Engineer: The target is oxygen regulatory protein NreC from Amycolatopsis sp. CA-230715.

Target sequence: MLRVVVVDDDASIRSGLERALTAAGDIEVVATATGAKAIDVVALHRPDVVLLDQSGFTVLRELRREAPRTKVAMLTASGGDAVATALRAGAAGVVLTDTAPEQLAQLVRTVAAGGVVLPPRSVRGRRVW

Starting binder: SNYEYYTDENGDLEVLGGWIQVYGNPEAYKEFMEKYVPPEDKKEAEEIYEILKEYKEARDAAQ

Modelled complex:
């Protein structure tokens, strides 16, 4: 059972991702949190993976320092210019908030296993692939 | 574009549903990007490749 925390300030995104991940059967969302609560929630639950919205690069750096065994992937609504920045800050990749549930579950499994996940050419905000 | 399903010979890179998944081998990513990333987007892909190399170096040093 992979243990996940979802961090996003938008409650609809938190609920939607929780439902999508829970449908996988091998993934448990052990908590959801806003960015302000993320460090405390991760320290309490010690998840395998955190999905963290893009406004949380300060949170990402703190998680890498305080919980280095926890893998972090950044959430974004679009594939802006953040992919290289996220990786340099220590994220295991970038995941789109509207990723289909089956694909989202697979990306979480890859991140938990130590892999890096990258969106296709949409990381530039274009559908170039 | 060719994103349905792809994996390299050793399983170090997998493309599924358009998503690229890299398992600790930056050279598998470099080979993929040279073959499939169009020329106008290769500079961003090369930046990602350099970062993946740094990840591998850090992982190897920790062993």
């Amino acid at each position: 059972m992979l243990r996940v925390v979802v961090v996003d300030d938008d409650a609809s995104i938190r609920s939607g991702l929780e439902r999508a991940l829970t449908a996988a059967g091998d993934i448990e969302v052990v908590a959801t949190a806003t960015g302000a609560k993320a460090i405390d929630v991760v320290a309490l639950h010690r998840p395998d993976v955190v999905l963290l919205d893009q406004s949380g690069f300060t949170v990402l750096r703190e998680l890498r320092r305080e919980a280095p065994r926890t893998k972090v992937a950044m959430l974004t609504a679009s594939g802006g210019d953040a992919v290289a920045t996220a990786l340099r800050a220590g994220a295991a990749g970038v995941v789109l908030t509207d990723t289909a549930p089956e694909q989202l579950a697979q990306l979480v499994r890859t991140v938990a296993a130590g892999g890096v996940v990258l969106p296709p050419r949409s990381v530039r905000g274009r559908r170039v692939w | 574009s060719n994103y349905e399903y792809y994996t390299d010979e050793n399983g170090d890179l997998e493309v599924l549903g358009g998503w690229i998944q890299v398992y600790g081998n930056p050279e598998a990513y470099k080979e993929f990007m040279e073959k499939y990333v169009p020329p106008e987007d290769k500079k961003e892909a090369e930046e990602i490749y350099e970062i993946l190399k740094e990840y591998k170096e850090a992982r190897d040093a920790a062993q």

Analyst: All structures and binding outcomes here are computed predictions, not measurements.

Engineer: The first round is E54D, in the binder's second helix, where the glutamate only grazes target R88. How does it affect predicted recognition?

Analyst: Predicted recognition looks essentially the same. The shorter aspartate makes no lasting contact, but there was little to lose. The starting binder remains the working design.

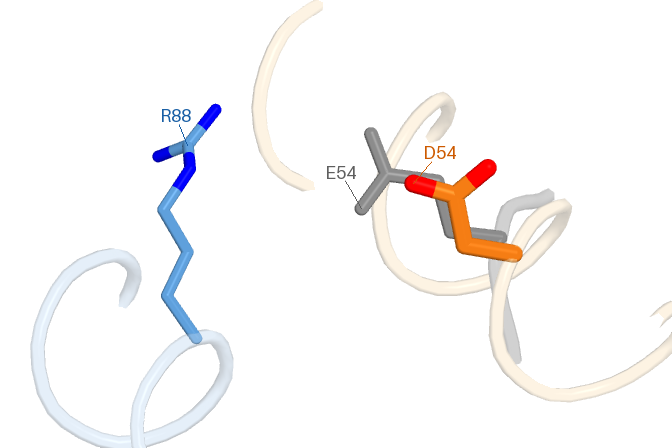
E54D beside target R88, with the old side chain gray, the new one orange and target residues blue. The close-ups each come from a single predicted structure, whose polar contacts are dashed; the discussion ignores those that don't recur across predictions.

Engineer: In the same helix, E47 rests against target A84. Could E47D boost predicted binding?

Analyst: No, binding likely stays level, so E47 stays. Aspartate leaves A84 and just brushes target R88, suggesting that the A84 contact contributes little.

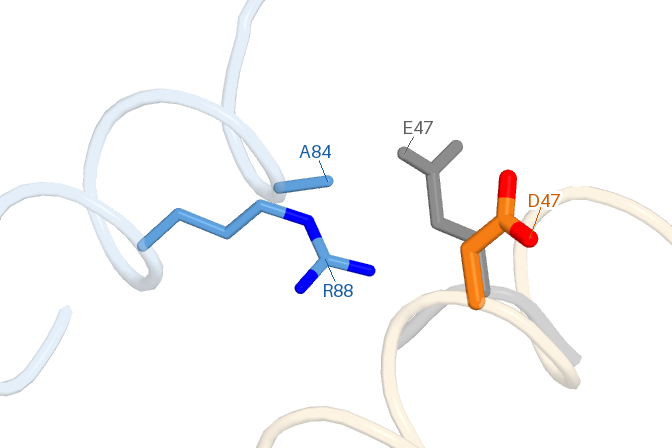
E47D with target A84 and R88.

Engineer: Binder D41, earlier in that helix, forms a salt bridge with target R121. Does D41E leave modelled affinity intact?

Analyst: Yes, it is predicted to be intact. Glutamate keeps both the packing and the salt bridge with R121, so either acid seems to serve. We keep D41.

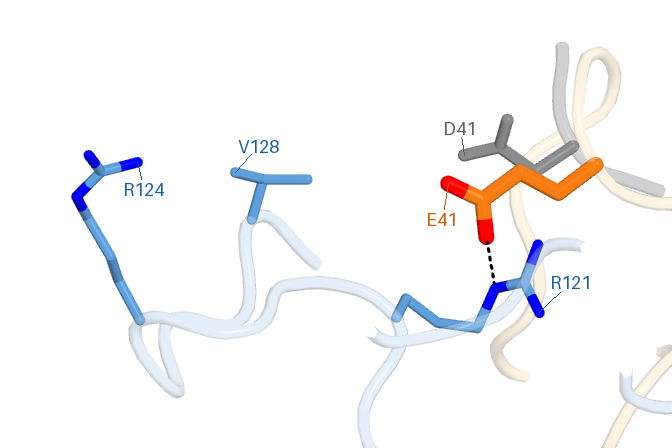
D41E with target R121, R124 and V128.

Engineer: I20, in the binder's second strand, pairs backbones with target L118 and leans on its side chain. Is I20M predicted to bind worse?

Analyst: Yes, worse, and it is dropped. Methionine keeps those contacts and reaches target W129, but binder I48 loses touch with L118. The longer, flexible chain may disturb the packing around that leucine.

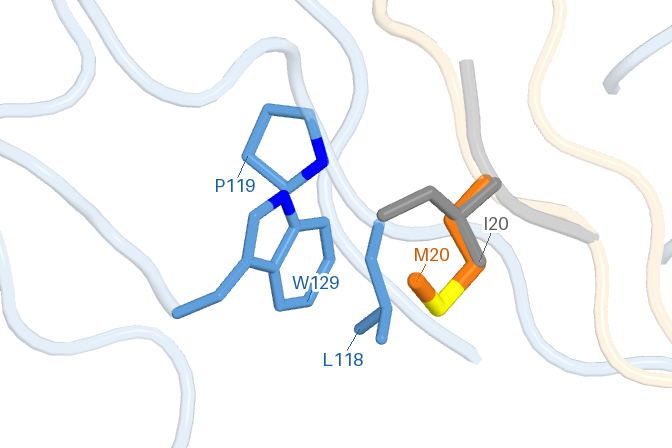
I20M with target L118, P119 and W129.

Engineer: In the binder's first strand, L16 hydrogen-bonds through its backbone to target Q103. What does L16R do to predicted recognition?

Analyst: Recognition is predicted to improve, and L16R enters the working design. Arginine only skims Q103, so the contacts don't explain the gain. Possibly a polar side chain suits this position better than a greasy one.

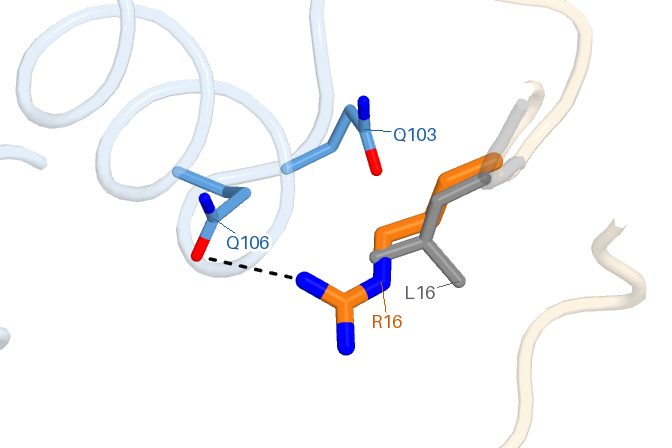
L16R with target Q103 and Q106.

Engineer: W19, in the binder's second strand, lies against target V94, V95, L96, T99, Q103, L107, L118, P119 and P120. Could W19Y strengthen predicted binding?

Analyst: Yes, it likely does, and we carry it forward. Tyrosine gives up packing with V94 and L96 but retains the rest, adding hydrogen bonds to target T99 and the L96 backbone. Its ring probably still covers the hydrophobic surface while its hydroxyl satisfies polar groups there.

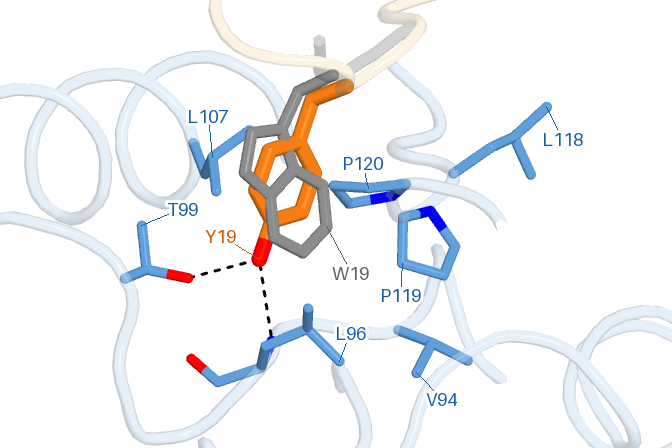
W19Y with target V94, L96, T99, L107 and L118 through P120.

Engineer: On that strand, Q21 touches target L107 and T110 and hydrogen-bonds to T110. Does predicted affinity survive Q21F?

Analyst: Yes, modelled affinity holds. Phenylalanine spreads over target Q106, L107, T110 and V117, but the hydrogen bonds to T110 from both this position and binder Y23 disappear. Extra packing may offset the polar losses. Q21 stays.

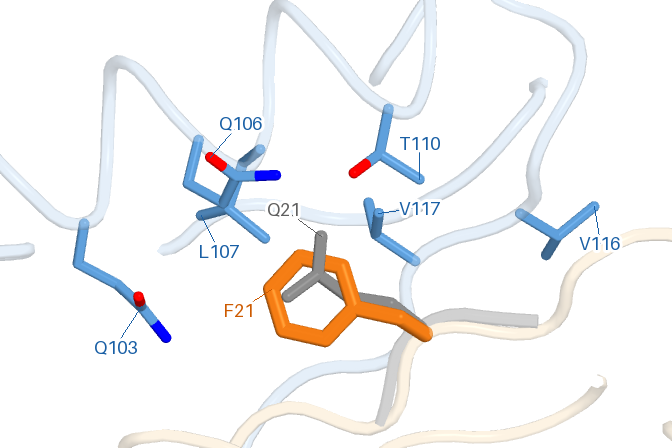
Q21F with target Q106, L107, T110 and V117.

Engineer: Next door, binder V22 pairs backbones with target V116. Is V22F expected to bind worse?

Analyst: Yes, the prediction is worse, so valine stays. The pairing persists and the ring meets target V116 and L118, yet binder I48 again loses L118. The bulky ring may crowd the place where the binder's strand and helix meet the target.

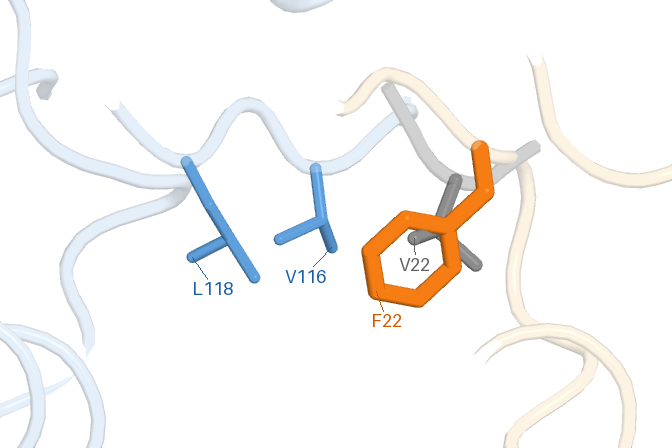
V22F with target V116 and L118.

Engineer: In the current working design, E47 touches target A84 and also forms a salt bridge with target R88. How does E47D affect predicted recognition now?

Analyst: It looks essentially unchanged in the prediction. Aspartate makes only glancing contact with either residue, so this salt bridge appears dispensable. We retain E47.

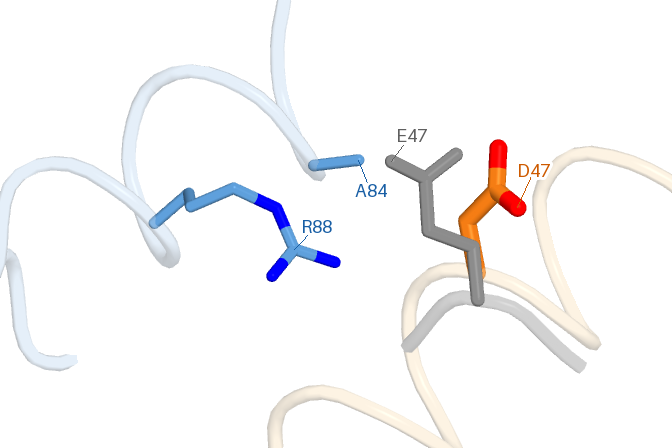
E47D beside target A84 and R88.

Engineer: F32, in the binder's first helix, sits against target W129. Could F32Q raise predicted affinity?

Analyst: No, it likely reduces binding and is set aside. Glutamine has no persistent target contact. Binder Y29 picks up W129 and binder E54 bridges to target R88, but these apparently cannot replace the phenylalanine, which may also support the binder's own core.

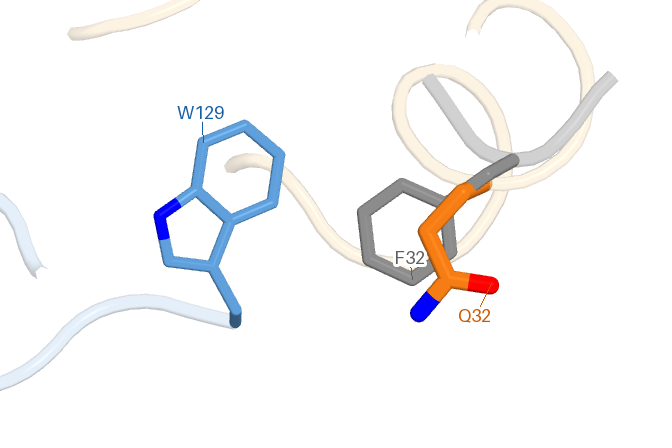
F32Q with target W129.

Engineer: In the working design, R16's backbone hydrogen-bonds to target Q103. Does R16N preserve modelled affinity?

Analyst: Yes, predicted affinity is preserved. Asparagine keeps that bond, and binder I48 gains contact with target V83. Both polar residues thus fare better than the original leucine, and a positive charge seems unnecessary. R16 remains.

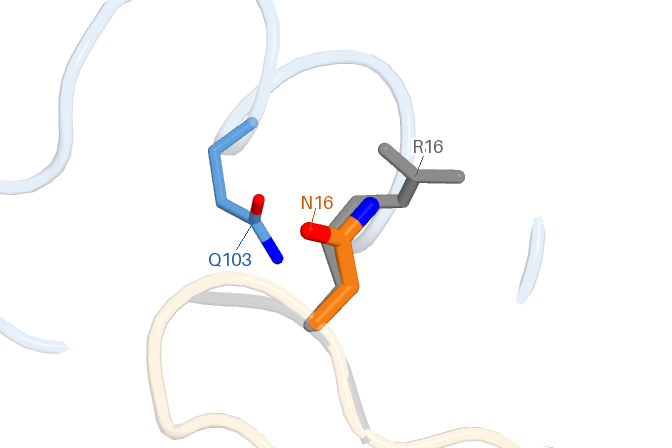
R16N with target Q103.

Engineer: Back to binder V22 and its backbone pairing with target V116. Is V22D predicted to bind worse?

Analyst: Yes, far worse, so it is discarded. The pairing survives, binder G17 gains a backbone hydrogen bond to target Q103, and binder I48 meets target V83, so lost contacts are not the explanation. A charge probably costs too much in these hydrophobic surroundings, and aspartate is also a poor strand former.

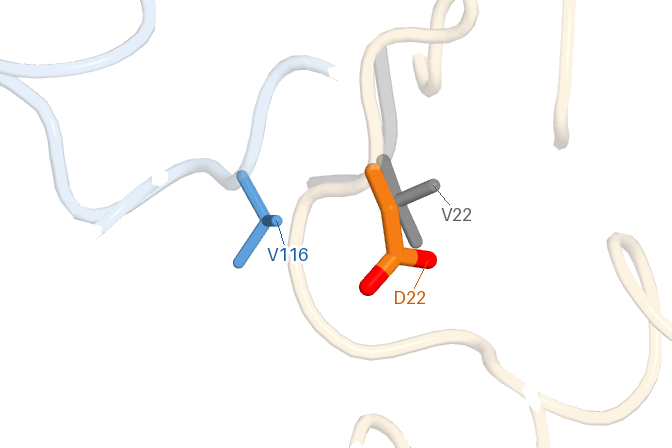
V22D with target V116.

Engineer: Y55, in the binder's second helix, contacts target L87 and V116 and hydrogen-bonds to the backbones of L87 and A91. How does Y55R change predicted recognition?

Analyst: Predicted recognition improves, and Y55R joins the working design. Arginine loses the packing but keeps the backbone bonds, and its charged tip is well suited to carbonyl oxygens. Elsewhere, binder E44 gains hydrogen bonds to the target backbone at V83 and A84, and binder G18's backbone bonds to target W129. A subtle reseating of the binder may contribute.

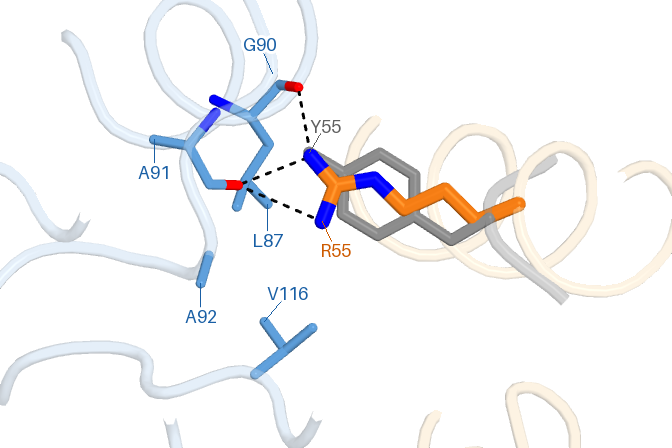
Y55R with target L87, G90, A91, A92 and V116.

Engineer: Binder Q21 still touches target L107 and hydrogen-bonds to T110. Could Q21L boost modelled binding?

Analyst: No, binding likely stays level, and we keep glutamine. Leucine trades those contacts for target V117, while binder G18 and E44 lose their bonds to target W129 and V83, respectively. As with phenylalanine, hydrophobic contact may compensate.

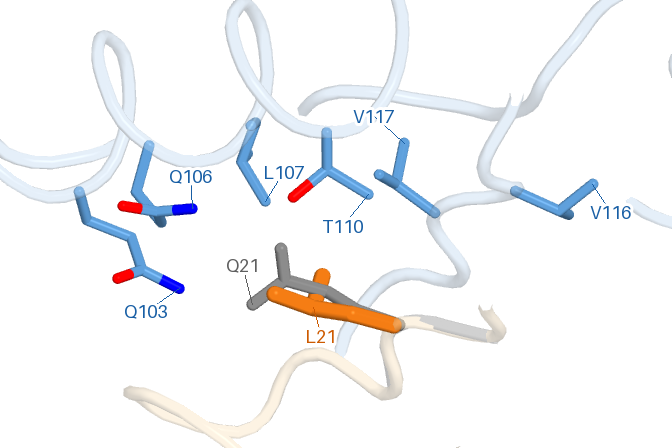
Q21L with target L107, T110 and V117.

Engineer: P38, in the loop between the binder's helices, has no regular contact with the target. Does P38E leave predicted affinity intact?

Analyst: Yes, it is expected to be intact. Glutamate merely grazes target R127, apparently too lightly for the opposite charges to help. Proline stays.

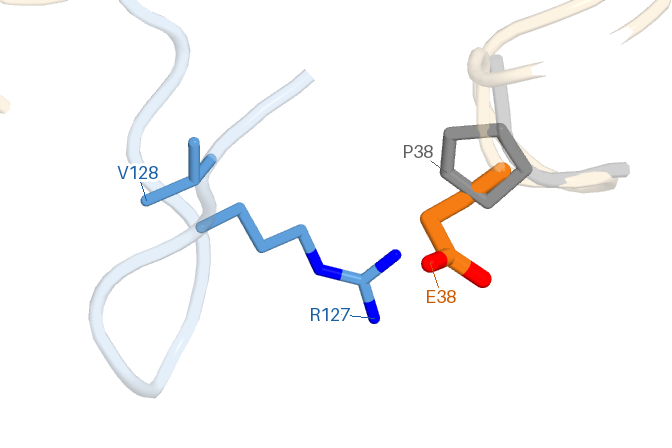
P38E with target R127 and V128.

Engineer: And P38D, at that same non-contacting proline: is it predicted to bind worse?

Analyst: No, about equally in the model. Aspartate finds no stable partner on the target either, so this position seems to lie outside the interface. The working design is unchanged.

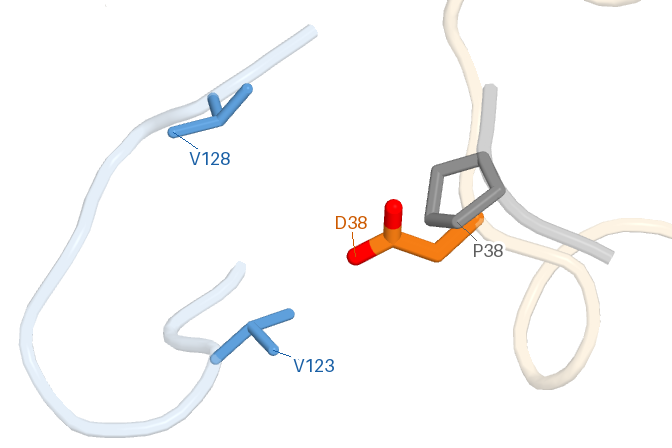
P38D with target V123 and V128.

Engineer: E44, in the binder's second helix, touches target A84, hydrogen-bonds to the V83 and A84 backbones, and forms a salt bridge with R121. What is the predicted effect of E44D on recognition?

Analyst: Predicted recognition is essentially the same, so E44 stays. Aspartate holds only the salt bridge. Binder Y3 gains target R127, while binder G18 loses its bond to target W129 and binder I48 loses target A84. The charge pairing may matter more than glutamate's reach, and the bonds that appeared with Y55R seem unlikely to explain that gain alone.

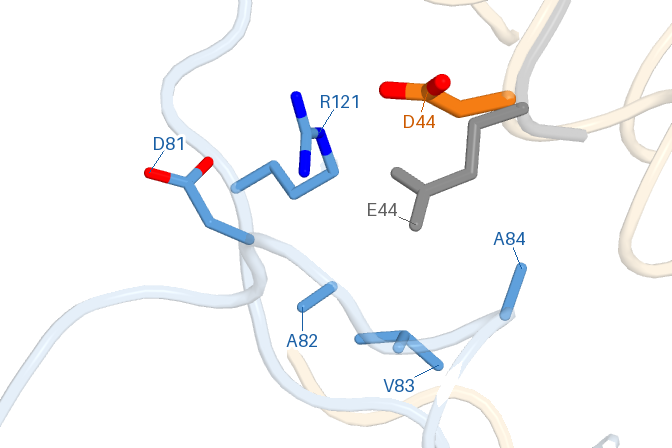
E44D with target V83, A84 and R121.

Engineer: Binder I20 now touches target W129 as well as pairing with and resting on L118. Could I20Y improve predicted binding?

Analyst: No, it likely weakens binding greatly, and we leave it out. Tyrosine keeps L118 but loses W129, as does binder G18. Binder V22 and Y23 gain packing with target V116 and G115, respectively. As with methionine, a longer side chain without isoleucine's branching near the backbone probably fits poorly.

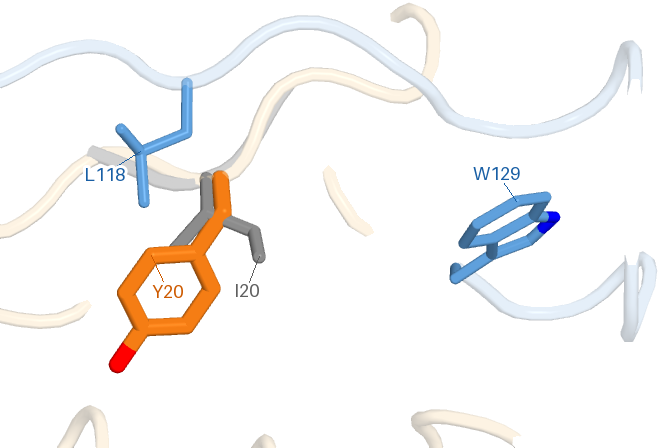
I20Y with target L118 and W129.

Engineer: Does I20V, replacing that same isoleucine against target L118 and W129, leave modelled affinity intact?

Analyst: Yes, predicted affinity holds, and I20 stays. Valine keeps the L118 contacts, while both it and binder G18 lose W129. Tyrosine lost the same contacts, so that loss hardly explains its steep drop. A compact, beta-branched shape, which favors strands, seems to be what counts.

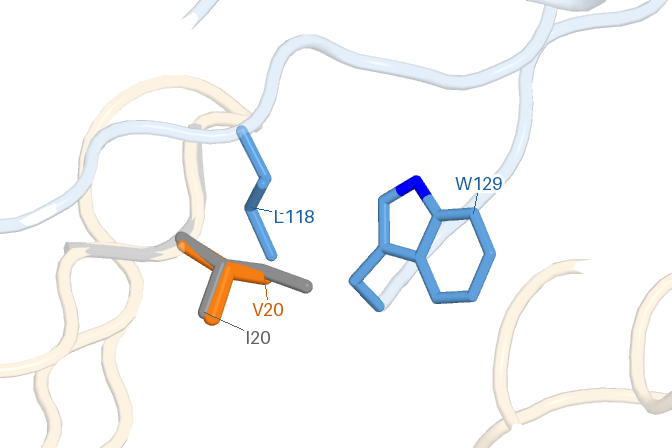
I20V with target L118 and W129.

Engineer: Which design comes out best overall?

Analyst: The one carrying L16R, W19Y and Y55R. It is predicted to bind far better than the starting binder, with a confidently modelled interface.

Final binder: SNYEYYTDENGDLEVRGGYIQVYGNPEAYKEFMEKYVPPEDKKEAEEIYEILKERKEARDAAQ

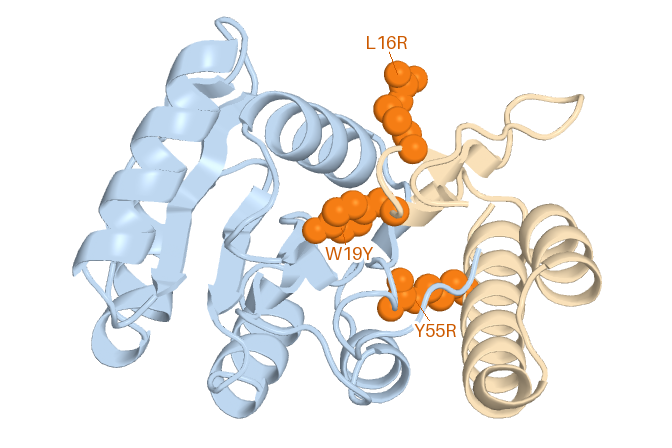
The final complex, with the target pale blue, the binder pale orange and the side chains that differ from the start as orange spheres.

Engineer: What does this target want from a binder?

Analyst: The predictions favor a strand that pairs with target V116 and L118 through binder positions 22 and 20. Both suit compact, beta-branched hydrophobic residues: valine at 22, and isoleucine or valine at 20. At binder position 19, tyrosine is favored over tryptophan, covering the hydrophobic patch while bonding to target L96 and T99. Binder position 16 does better polar, and phenylalanine at 32, against target W129, is preferred to glutamine.

Along the binder's second helix, the models favor arginine at 55, facing the target backbone at L87 and A91. Binder I48, I51 and L52 supply hydrophobic contact around target A84, L87, V116 and L118, though no round varies them. Either acid serves at binder positions 41 and 44 near target R121, and positions 21, 38, 47 and 54 tolerate the replacements tried.

The predictions argue against long or bulky side chains at binder positions 20 and 22, and most strongly against tyrosine at 20 and aspartate at 22, even when the backbone pairing survives and new contacts appear.